User: The target is a nucleotidyltransferase substrate binding protein from Scopulibacillus.

Target sequence: MERLCERVCLAEQALNAFKEVLKIERPTAIERDAALHRFAFTFDAVFKASRLMLYEVEGLNVFSPKGVVRTCHEVGLFDDNENRNALQMVVDRHLTALAYEEALADEIYGRLKLYFSLLQKWLKGIQAKTTA

Starting minibinder: SSAEAVAILKEAKDAVENGEDVEAALDKANGLPFKEQLKIAAKVPKEFGSDPEIAEKILKVARRRIERHD

Predicted starting complex, target first:
Amino acid sequence: MERLCERVCLAEQALNAFKEVLKIERPTAIERDAALHRFAFTFDAVFKASRLMLYEVEGLNVFSPKGVVRTCHEVGLFDDNENRNALQMVVDRHLTALAYEEALADEIYGRLKLYFSLLQKWLKGIQAKTTA
Amino acid sequence: SSAEAVAILKEAKDAVENGEDVEAALDKANGLPFKEQLKIAAKVPKEFGSDPEIAEKILKVARRRIERHD
């Protein structure tokens, strides 16, 4: 339980940093790449918190990002639309590692505000499951 | 492989030019390892950048295929 609190705290810090970079209206290429980096870090932090919550609270051993998203949907953290968007977010998390070209980076960047909102809600759902 | 990715993208480009089914061209990626399918999707914005509407359509299909990969 203390380890889950630590992971939630780290994920909250990541979300705050991600939110700050998304405030930039017309980002430079460097700022866009920083936003992609913050997305990847935030996704990983929320994913790790979610895996630990599923293990400690639900008794479930789930390892892959796709599996974690599906399981979170099954336990009620996502409605159907959020589940679909979260599965697409997993794809974009994988593609972020390949986003050294401007065109791909711009494509992913265009969805980051949606993903921020989704990650924020996901983390709140993890916290609610931990306290319930 | 990189060569397979290039061939699949060339076939997708040809399908677009001929008004043919782009999904059928991308279906040839189904047997490829997950990382190879990611590489194909990652190249779409560059390969089709001269027509952003077509690039968006092809990327949407490619991302859905990656989502469904097991």
């Amino acid at each position: 339980m203390e380890r889950l609190c630590e992971r939630v705290c780290l994920a909250e810090q990541a979300l705050n940093a991600f939110k700050e970079v998304l405030k930039i209206e017309r980002p430079t290429a460097i700022e866009r790449d920083a936003a992609l980096h913050r997305f990847a870090f935030t996704f990983d932090a929320v994913f790790k918190a979610s895996r630990l919550m599923l293990y400690e609270v639900e008794g479930l051993n789930v390892f892959s990002p796709k599996g974690v998203v599906r399981t979170c949907h099954e336990v009620g953290l996502f409605d159907d639309n959020e589940n679909r968007n979260a599965l697409q977010m997993v794809v974009d998390r994988h593609l972020t590692a390949l986003a050294y070209e401007e065109a791909l980076a711009d494509e992913i960047y265009g969805r980051l505000k949606l993903y921020f909102s989704l990650l924020q809600k996901w983390l709140k759902g993890i916290q609610a499951k931990t306290t319930a | 492989s990189s060569a397979e990715a290039v061939a699949i993208l060339k076939e997708a480009k040809d399908a677009v030019e001929n008004g043919e089914d782009v999904e059928a061209a991308l279906d040839k990626a189904n047997g490829l390892p997950f990382k190879e399918q990611l590489k194909i999707a990652a190249k779409v914005p560059k390969e089709f950048g001269s027509d952003p509407e077509i690039a968006e359509k092809i990327l949407k299909v490619a991302r859905r295929r990656i989502e469904r990969h097991d």

All structures and outcomes here are computed predictions, with nothing measured in a lab.

The first trial makes L38E and E67Q in the binder. What do they do to target engagement?

Model: Engagement is predicted to be far weaker. In the starting design, L38 on helix 3 rests against target H94 and L95, while E67 on helix 4 touches target L87 and hydrogen-bonds to Q88. The variant has no reliable pose. Putting a charge in place of a hydrophobic contact is a plausible cause, but the two mutations cannot be separated.

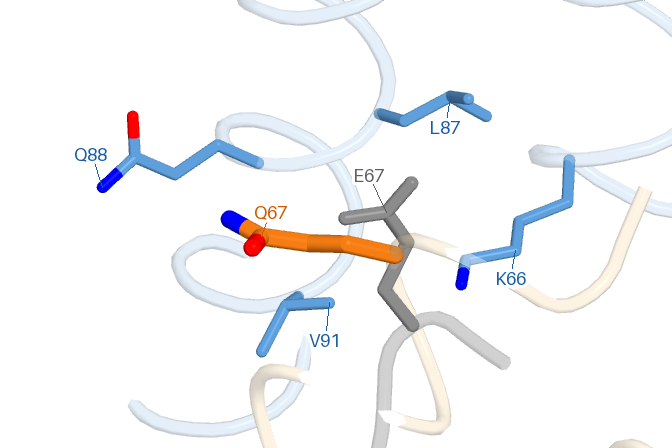
E67Q beside target K66, L87, Q88 and V91, with the old side chain gray, the new one orange and target residues blue. In every panel, a dashed line is a polar contact in that particular model; the discussion ignores those that don't recur across predictions.

User: Back on the starting design, how do you rate P45D with I66H?

Model: Very harmful, most likely. P45 on helix 3 nestles against target A103, L104 and E107, and I66 on helix 4 meets target V91. Both nonpolar side chains become polar, and the binder is no longer placed with confidence. Aspartate might also repel target E107.

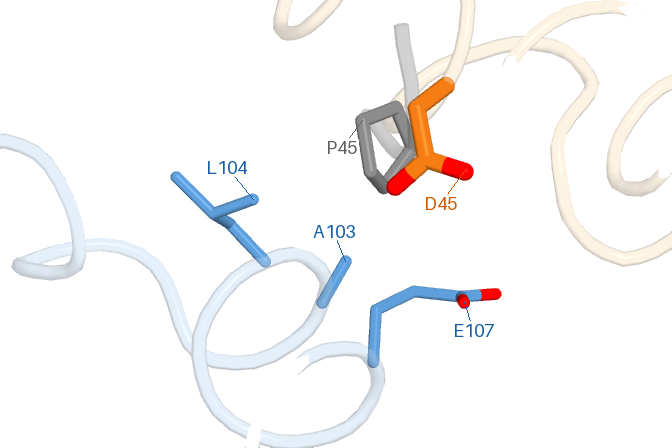
P45D overlaid on the earlier pose, near target A103, L104 and E107.

User: Is R63L affinity-enhancing, affinity-reducing or affinity-neutral?

Model: Strongly affinity-reducing, by prediction. R63 on helix 4 forms a salt bridge with target D92, hydrogen-bonds to Q88 and Y115, and leans on V91, though it lies near the target's positive R111. Leucine can make none of those polar bonds, which may be why no dependable pose emerges.

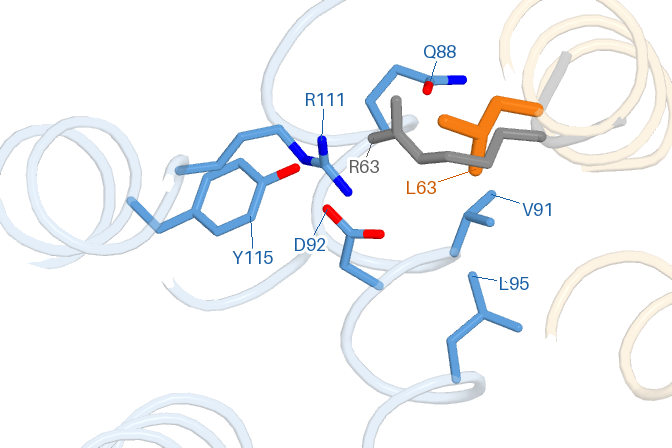
R63L overlaid on the earlier pose, among target Q88, V91, D92, R111 and Y115.

User: Gain, loss or no change from K39L with D70E?

Model: Essentially no predicted change, so neither is kept. K39 on helix 3 only grazes target L98, and leucine makes fuller contact. At the binder's tail, D70 has a salt bridge to target K66, which the longer glutamate merely brushes. The effects may cancel, or both may be small.

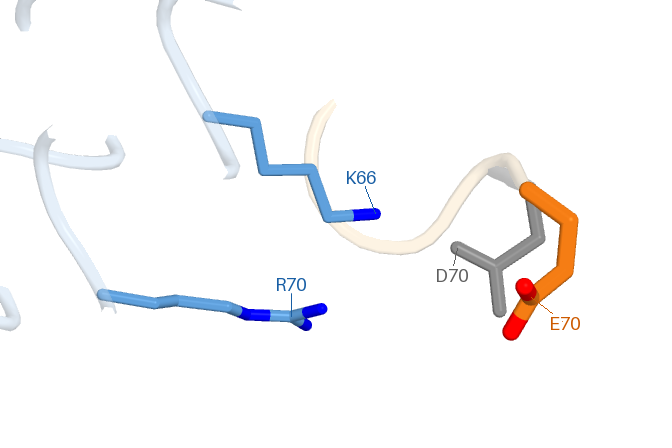
D70E beside target K66 and R70.

User: Predict the consequence of H69N for engagement.

Model: Much weaker engagement is expected, with no trustworthy pose. H69, in the binder's terminal loop, has a backbone hydrogen bond with target K66. Asparagine could in principle keep that bond, so the contacts do not explain this result.

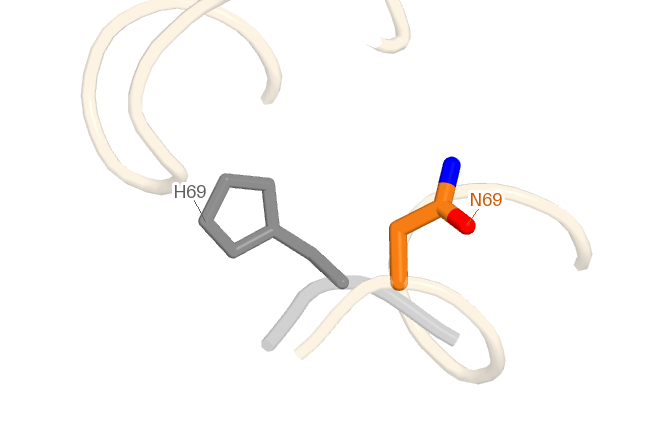
H69N, with no target residue close enough to draw.

User: How does E67F rate as a modification?

Model: Very harmful, according to the prediction. Phenylalanine gives up the glutamate's hydrogen bond to target Q88 and brings a rigid ring to the spot beside target L87. The ring may be too bulky there, although the pose is too uncertain to show it.

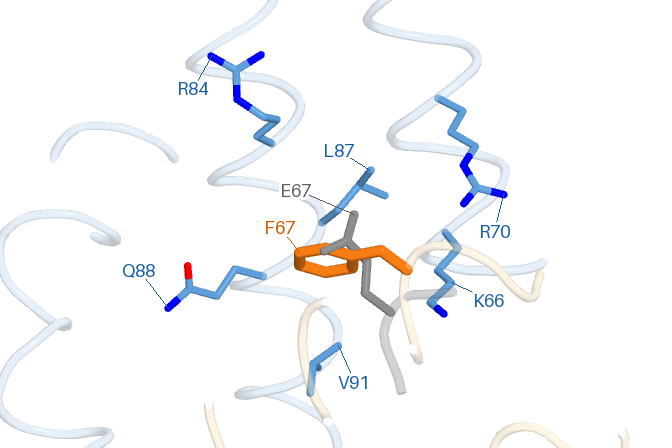
E67F near target K66, R70, L87, Q88 and V91.

User: How would you categorise R63Y for affinity?

Model: Sharply affinity-reducing on the starting design, as modelled. Tyrosine cannot reproduce the arginine's salt bridge to target D92. With no convincing pose, there is no telling whether its ring and hydroxyl find other partners, so the cause is unclear.

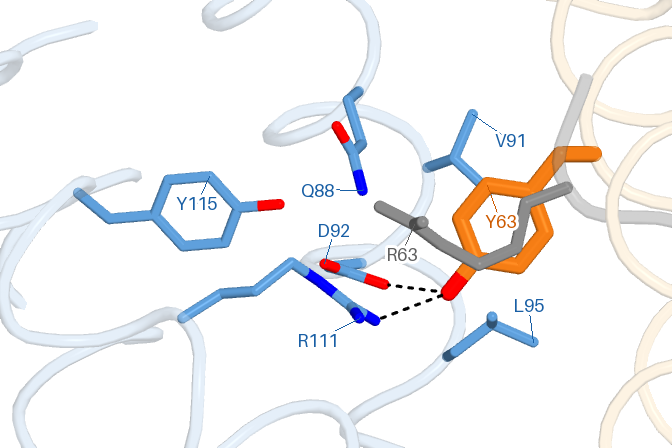
R63Y among target Q88, V91, D92, L95, R111 and Y115.

User: Is K39W with R63K a gain, a loss or no change?

Model: A large predicted loss, leaving the binder's placement unresolved. Lysine keeps the charge at binder position 63, but is shorter than arginine and may not span target Q88, D92 and Y115. Tryptophan adds considerable bulk where K39 just reaches target L98. Either could be responsible.

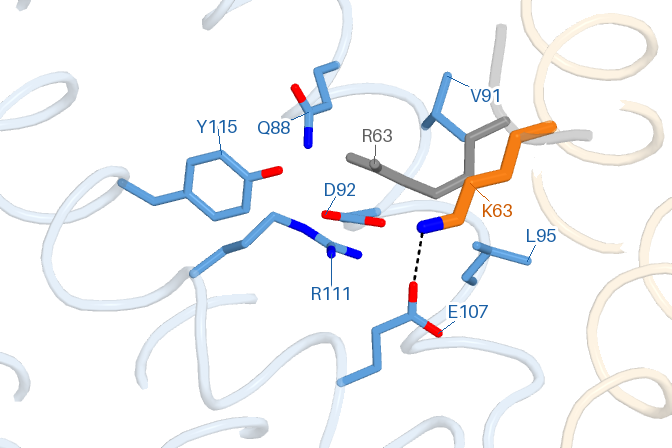
R63K among target Q88, V91, D92, R111 and Y115.

User: What happens to engagement with A55K and E67I?

Model: It is predicted to be far stronger, and this becomes the best design so far. A55 on helix 4 has no steady target contact, whereas lysine reaches target E107 for a salt bridge. I67 gives up the hydrogen bond to target Q88 but lies against L87, Q88 and V91, with backbone hydrogen bonds to target K66 and now R70. Binder E56 also comes near the like-charged target E107.

The added charge pair and a branched hydrophobic side chain on a largely nonpolar patch could both help, and neither is tested alone.

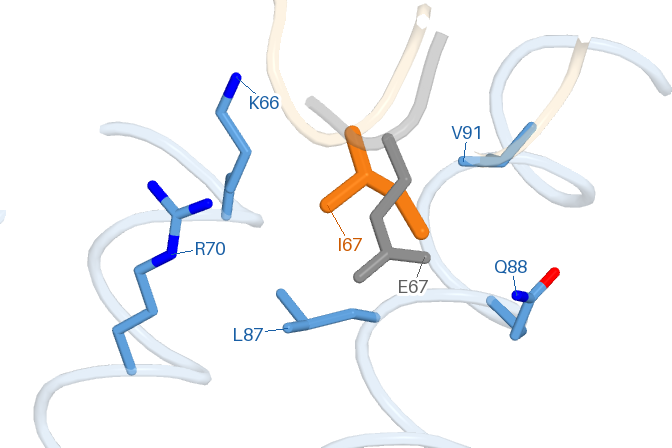
E67I beside target K66, R70, L87, Q88 and V91.

User: With those two carried forward, rate L59F plus I66R.

Model: Most likely very harmful. On helix 4, L59 lies against target E107 and I66 against target V91, and the variant has no credible pose. Phenylalanine might crowd the new salt bridge, while arginine puts a charge on a hydrophobic contact.

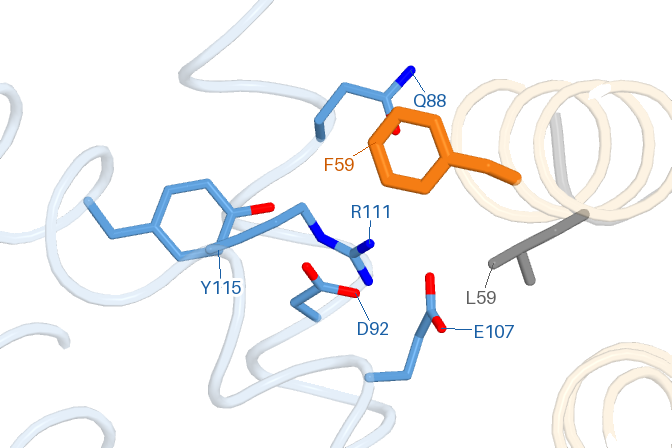
L59F overlaid on the earlier pose, near target E107, R111 and Y115.

User: Which affinity category does L38A fall into?

Model: It is predicted to be strongly affinity-reducing. Alanine removes most of the side chain that covers target H94 and L95, and the pose becomes uncertain. As this is the only mutation, it suggests that the leucine's packing is an important anchor.

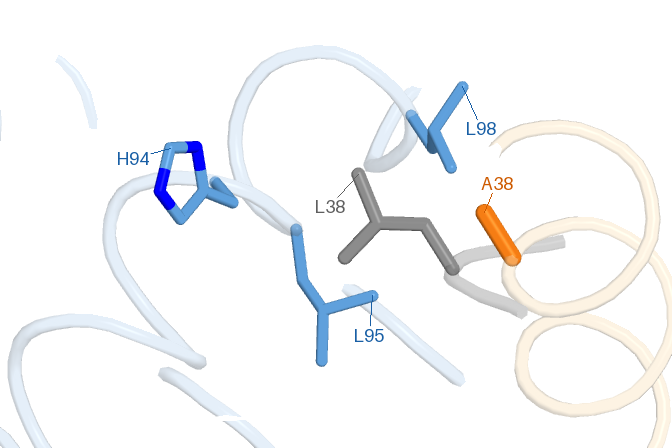
L38A overlaid on the earlier pose, facing target H94, L95 and L98.

User: Gain, loss or no change from P45I?

Model: A large computed loss, with no settled pose. Isoleucine is nonpolar too, so hydrophobicity alone seems insufficient against target A103, L104 and E107. Proline's compact ring, or the way it shapes helix 3, may be what suits this spot.

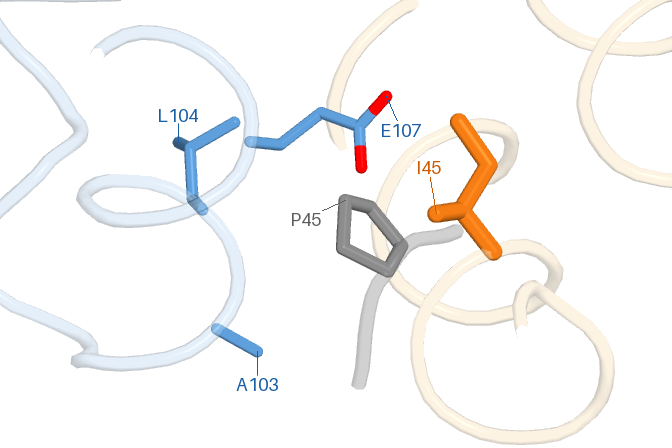
P45I overlaid on the earlier pose, beside target A103, L104 and E107.

User: What do you predict for engagement with K39R and A42K?

Model: Far weaker engagement is expected. Both sit on helix 3 near target L98, which A42 contacts and K39 only skims. A long, charged lysine may not fit where alanine does, but the variant cannot be placed reliably, and the arginine could contribute.

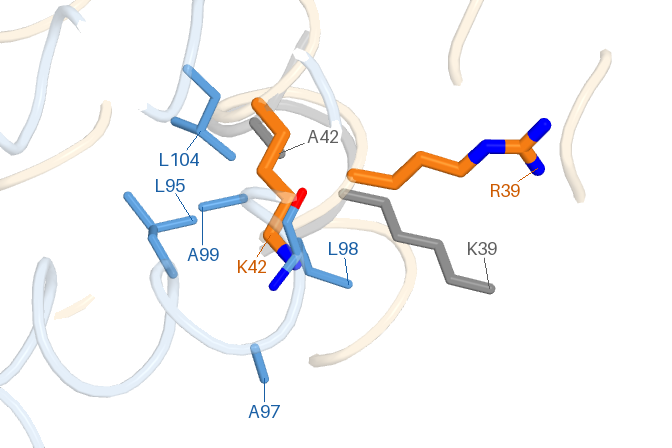
A42K and K39R overlaid on the earlier pose, near target L95, L98 and L104.

User: Rate L26M together with D27S.

Model: Beneficial, the prediction says, and both join the best design so far. These helix 2 positions make no steady target contact before or after, so contacts do not explain the gain. An effect on the binder's own fold is possible.

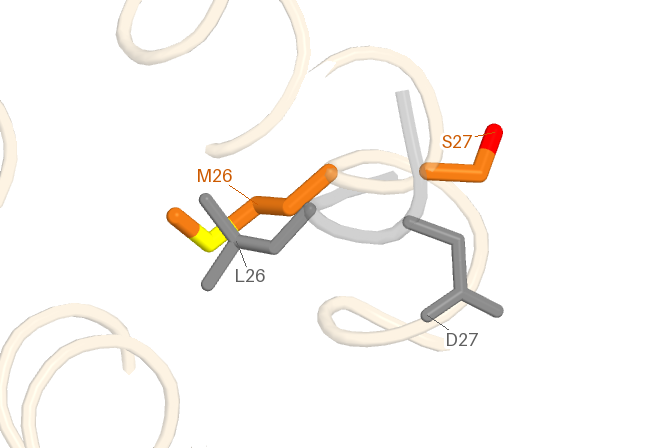
L26M and D27S, with no target residue close enough to draw.

User: On this updated design, how would you categorise R63Y?

Model: Affinity-enhancing, as predicted, and it is kept. Here R63 has a salt bridge to target D92 and a hydrogen bond to Q88, but sits near the target's R111. Tyrosine spreads across target Q88, V91, D92 and L95 and hydrogen-bonds to both D92 and R111, plausibly turning a repulsion into a favorable contact. Elsewhere, binder K46 gains packing against target E101, while binder A42 loosens from target L98.

The same mutation does far worse on the starting design, so its effect appears to depend on one or more of the four mutations adopted since.

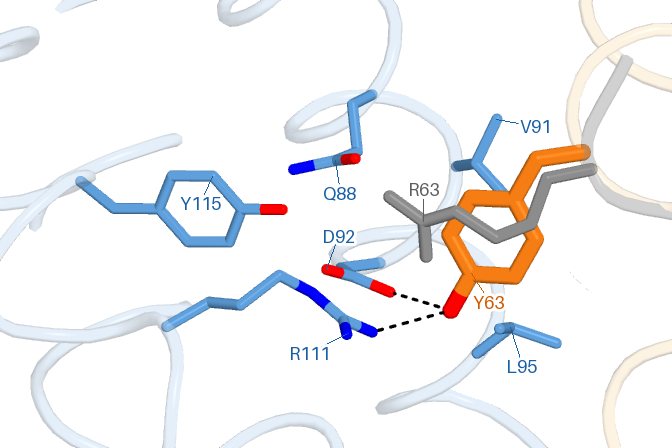
R63Y surrounded by target Q88, V91, D92, L95, R111 and Y115.

User: Does L38F bring a gain, a loss or no change?

Model: A large loss is predicted, with no clear pose. Phenylalanine stays hydrophobic, but is larger and flatter than the leucine lying on target H94 and L95. Since alanine also fares badly, this site seems to select for size and shape.

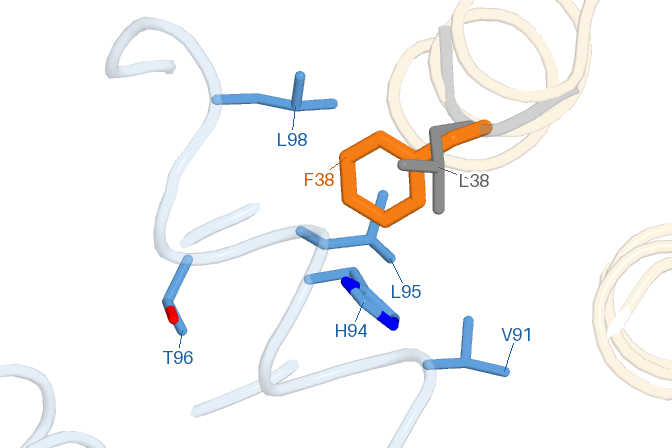
L38F overlaid on the earlier pose, near target V91, H94, L95 and L98.

User: How should A42L with I67Y affect engagement?

Model: Modelled engagement is much weaker, and the placement is doubtful. A42 lightly touches target L95, L98 and L104, while I67 sits on target L87 and V91. Both replacements add bulk and could crowd the interface. The tyrosine echoes E67F, but cannot be blamed alone.

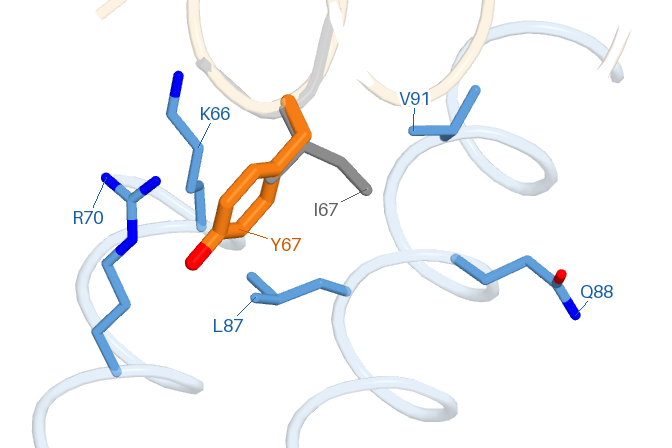
I67Y overlaid on the earlier pose, beside target K66, R70, L87, Q88 and V91.

User: How do you rate Y63L?

Model: Very harmful, in the prediction. Leucine loses the hydrogen bonds to target D92 and R111 and makes only glancing contact with V91, L95 and R111. Binder I67 also trades target V91 for Q88. Binder A42 regains target L98 and binder K46 forms a salt bridge with target E101, but these do not compensate. Together with R63L, this suggests that position 63 needs both reach and hydrogen bonding.

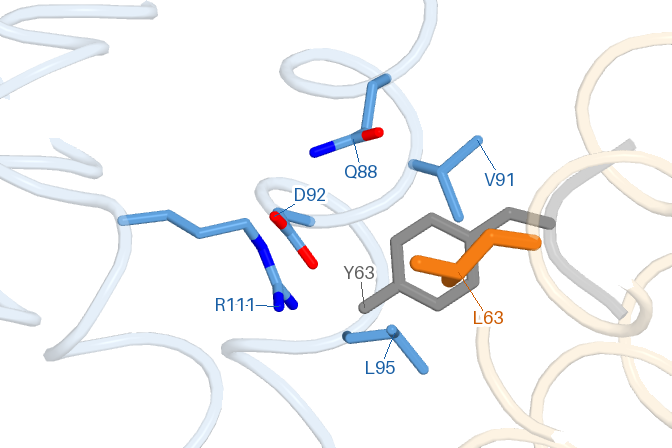
Y63L among target Q88, V91, D92, L95 and R111.

User: Is L38E with P45A affinity-enhancing, affinity-reducing or affinity-neutral?

Model: Strongly affinity-reducing by prediction, with no reliable pose. Glutamate puts a charge where leucine meets target H94 and L95, and alanine offers less surface than proline to target A103, L104 and E107. Both positions are sensitive to single mutations, so either could account for it.

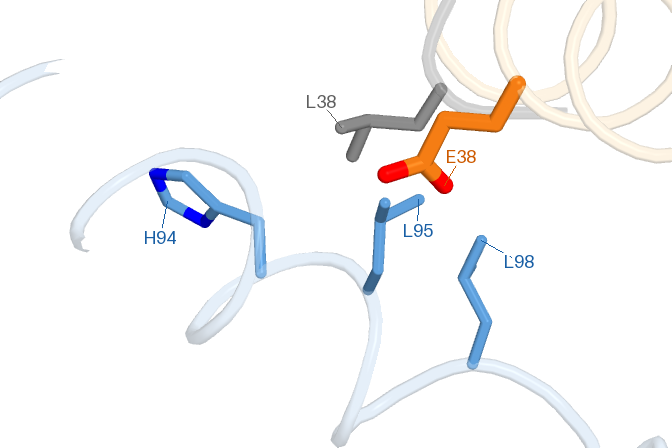
L38E overlaid on the earlier pose, facing target H94, L95 and L98.

User: Which design is best overall, and what does this target want from a binder?

Model: The best carries L26M, D27S, A55K, R63Y and E67I. It is predicted to be far better than the start, with a confidently modelled interface.

Final sequence: SSAEAVAILKEAKDAVENGEDVEAAMSKANGLPFKEQLKIAAKVPKEFGSDPEIKEKILKVAYRRIIRHD

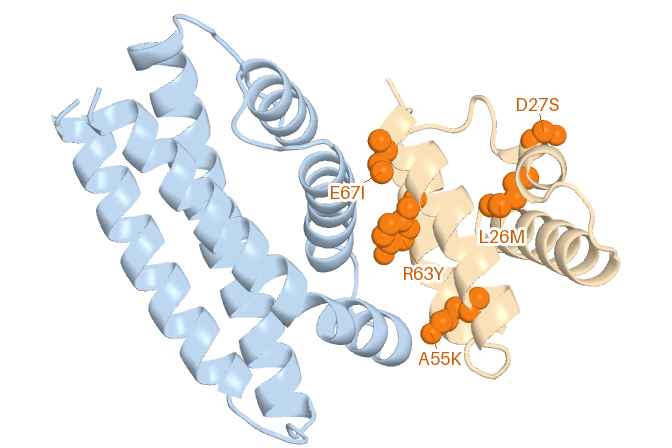
The whole final complex, with the target pale blue, the binder pale orange and side chains that differ from the start as orange spheres.

The predictions favor closely fitted side chains on binder helices 3 and 4. On helix 3, keep leucine at 38 against target H94 and L95, and proline at 45 against target A103, L104 and E107. Binder F34 and K46 add contacts with target H94 and E101 respectively, though neither is varied.

On helix 4, they favor a long, hydrogen-bonding side chain at 63 facing target D92 and R111, with tyrosine preferred only in the improved design. They also favor, as a pair, lysine at 55 opposite target E107 and isoleucine at 67 on target L87 and V91. Binder I66 on target V91 and the small A42 seem worth keeping, although each is changed only alongside another mutation. Binder H69 and the M26 and S27 pair are favored for reasons the contacts leave open.

The predictions argue against shrinking or enlarging L38, replacing P45, and placing leucine at 63 or an aromatic ring at 67. More tentatively, since the evidence comes from paired mutations, they argue against putting charges on the binder's nonpolar contacts.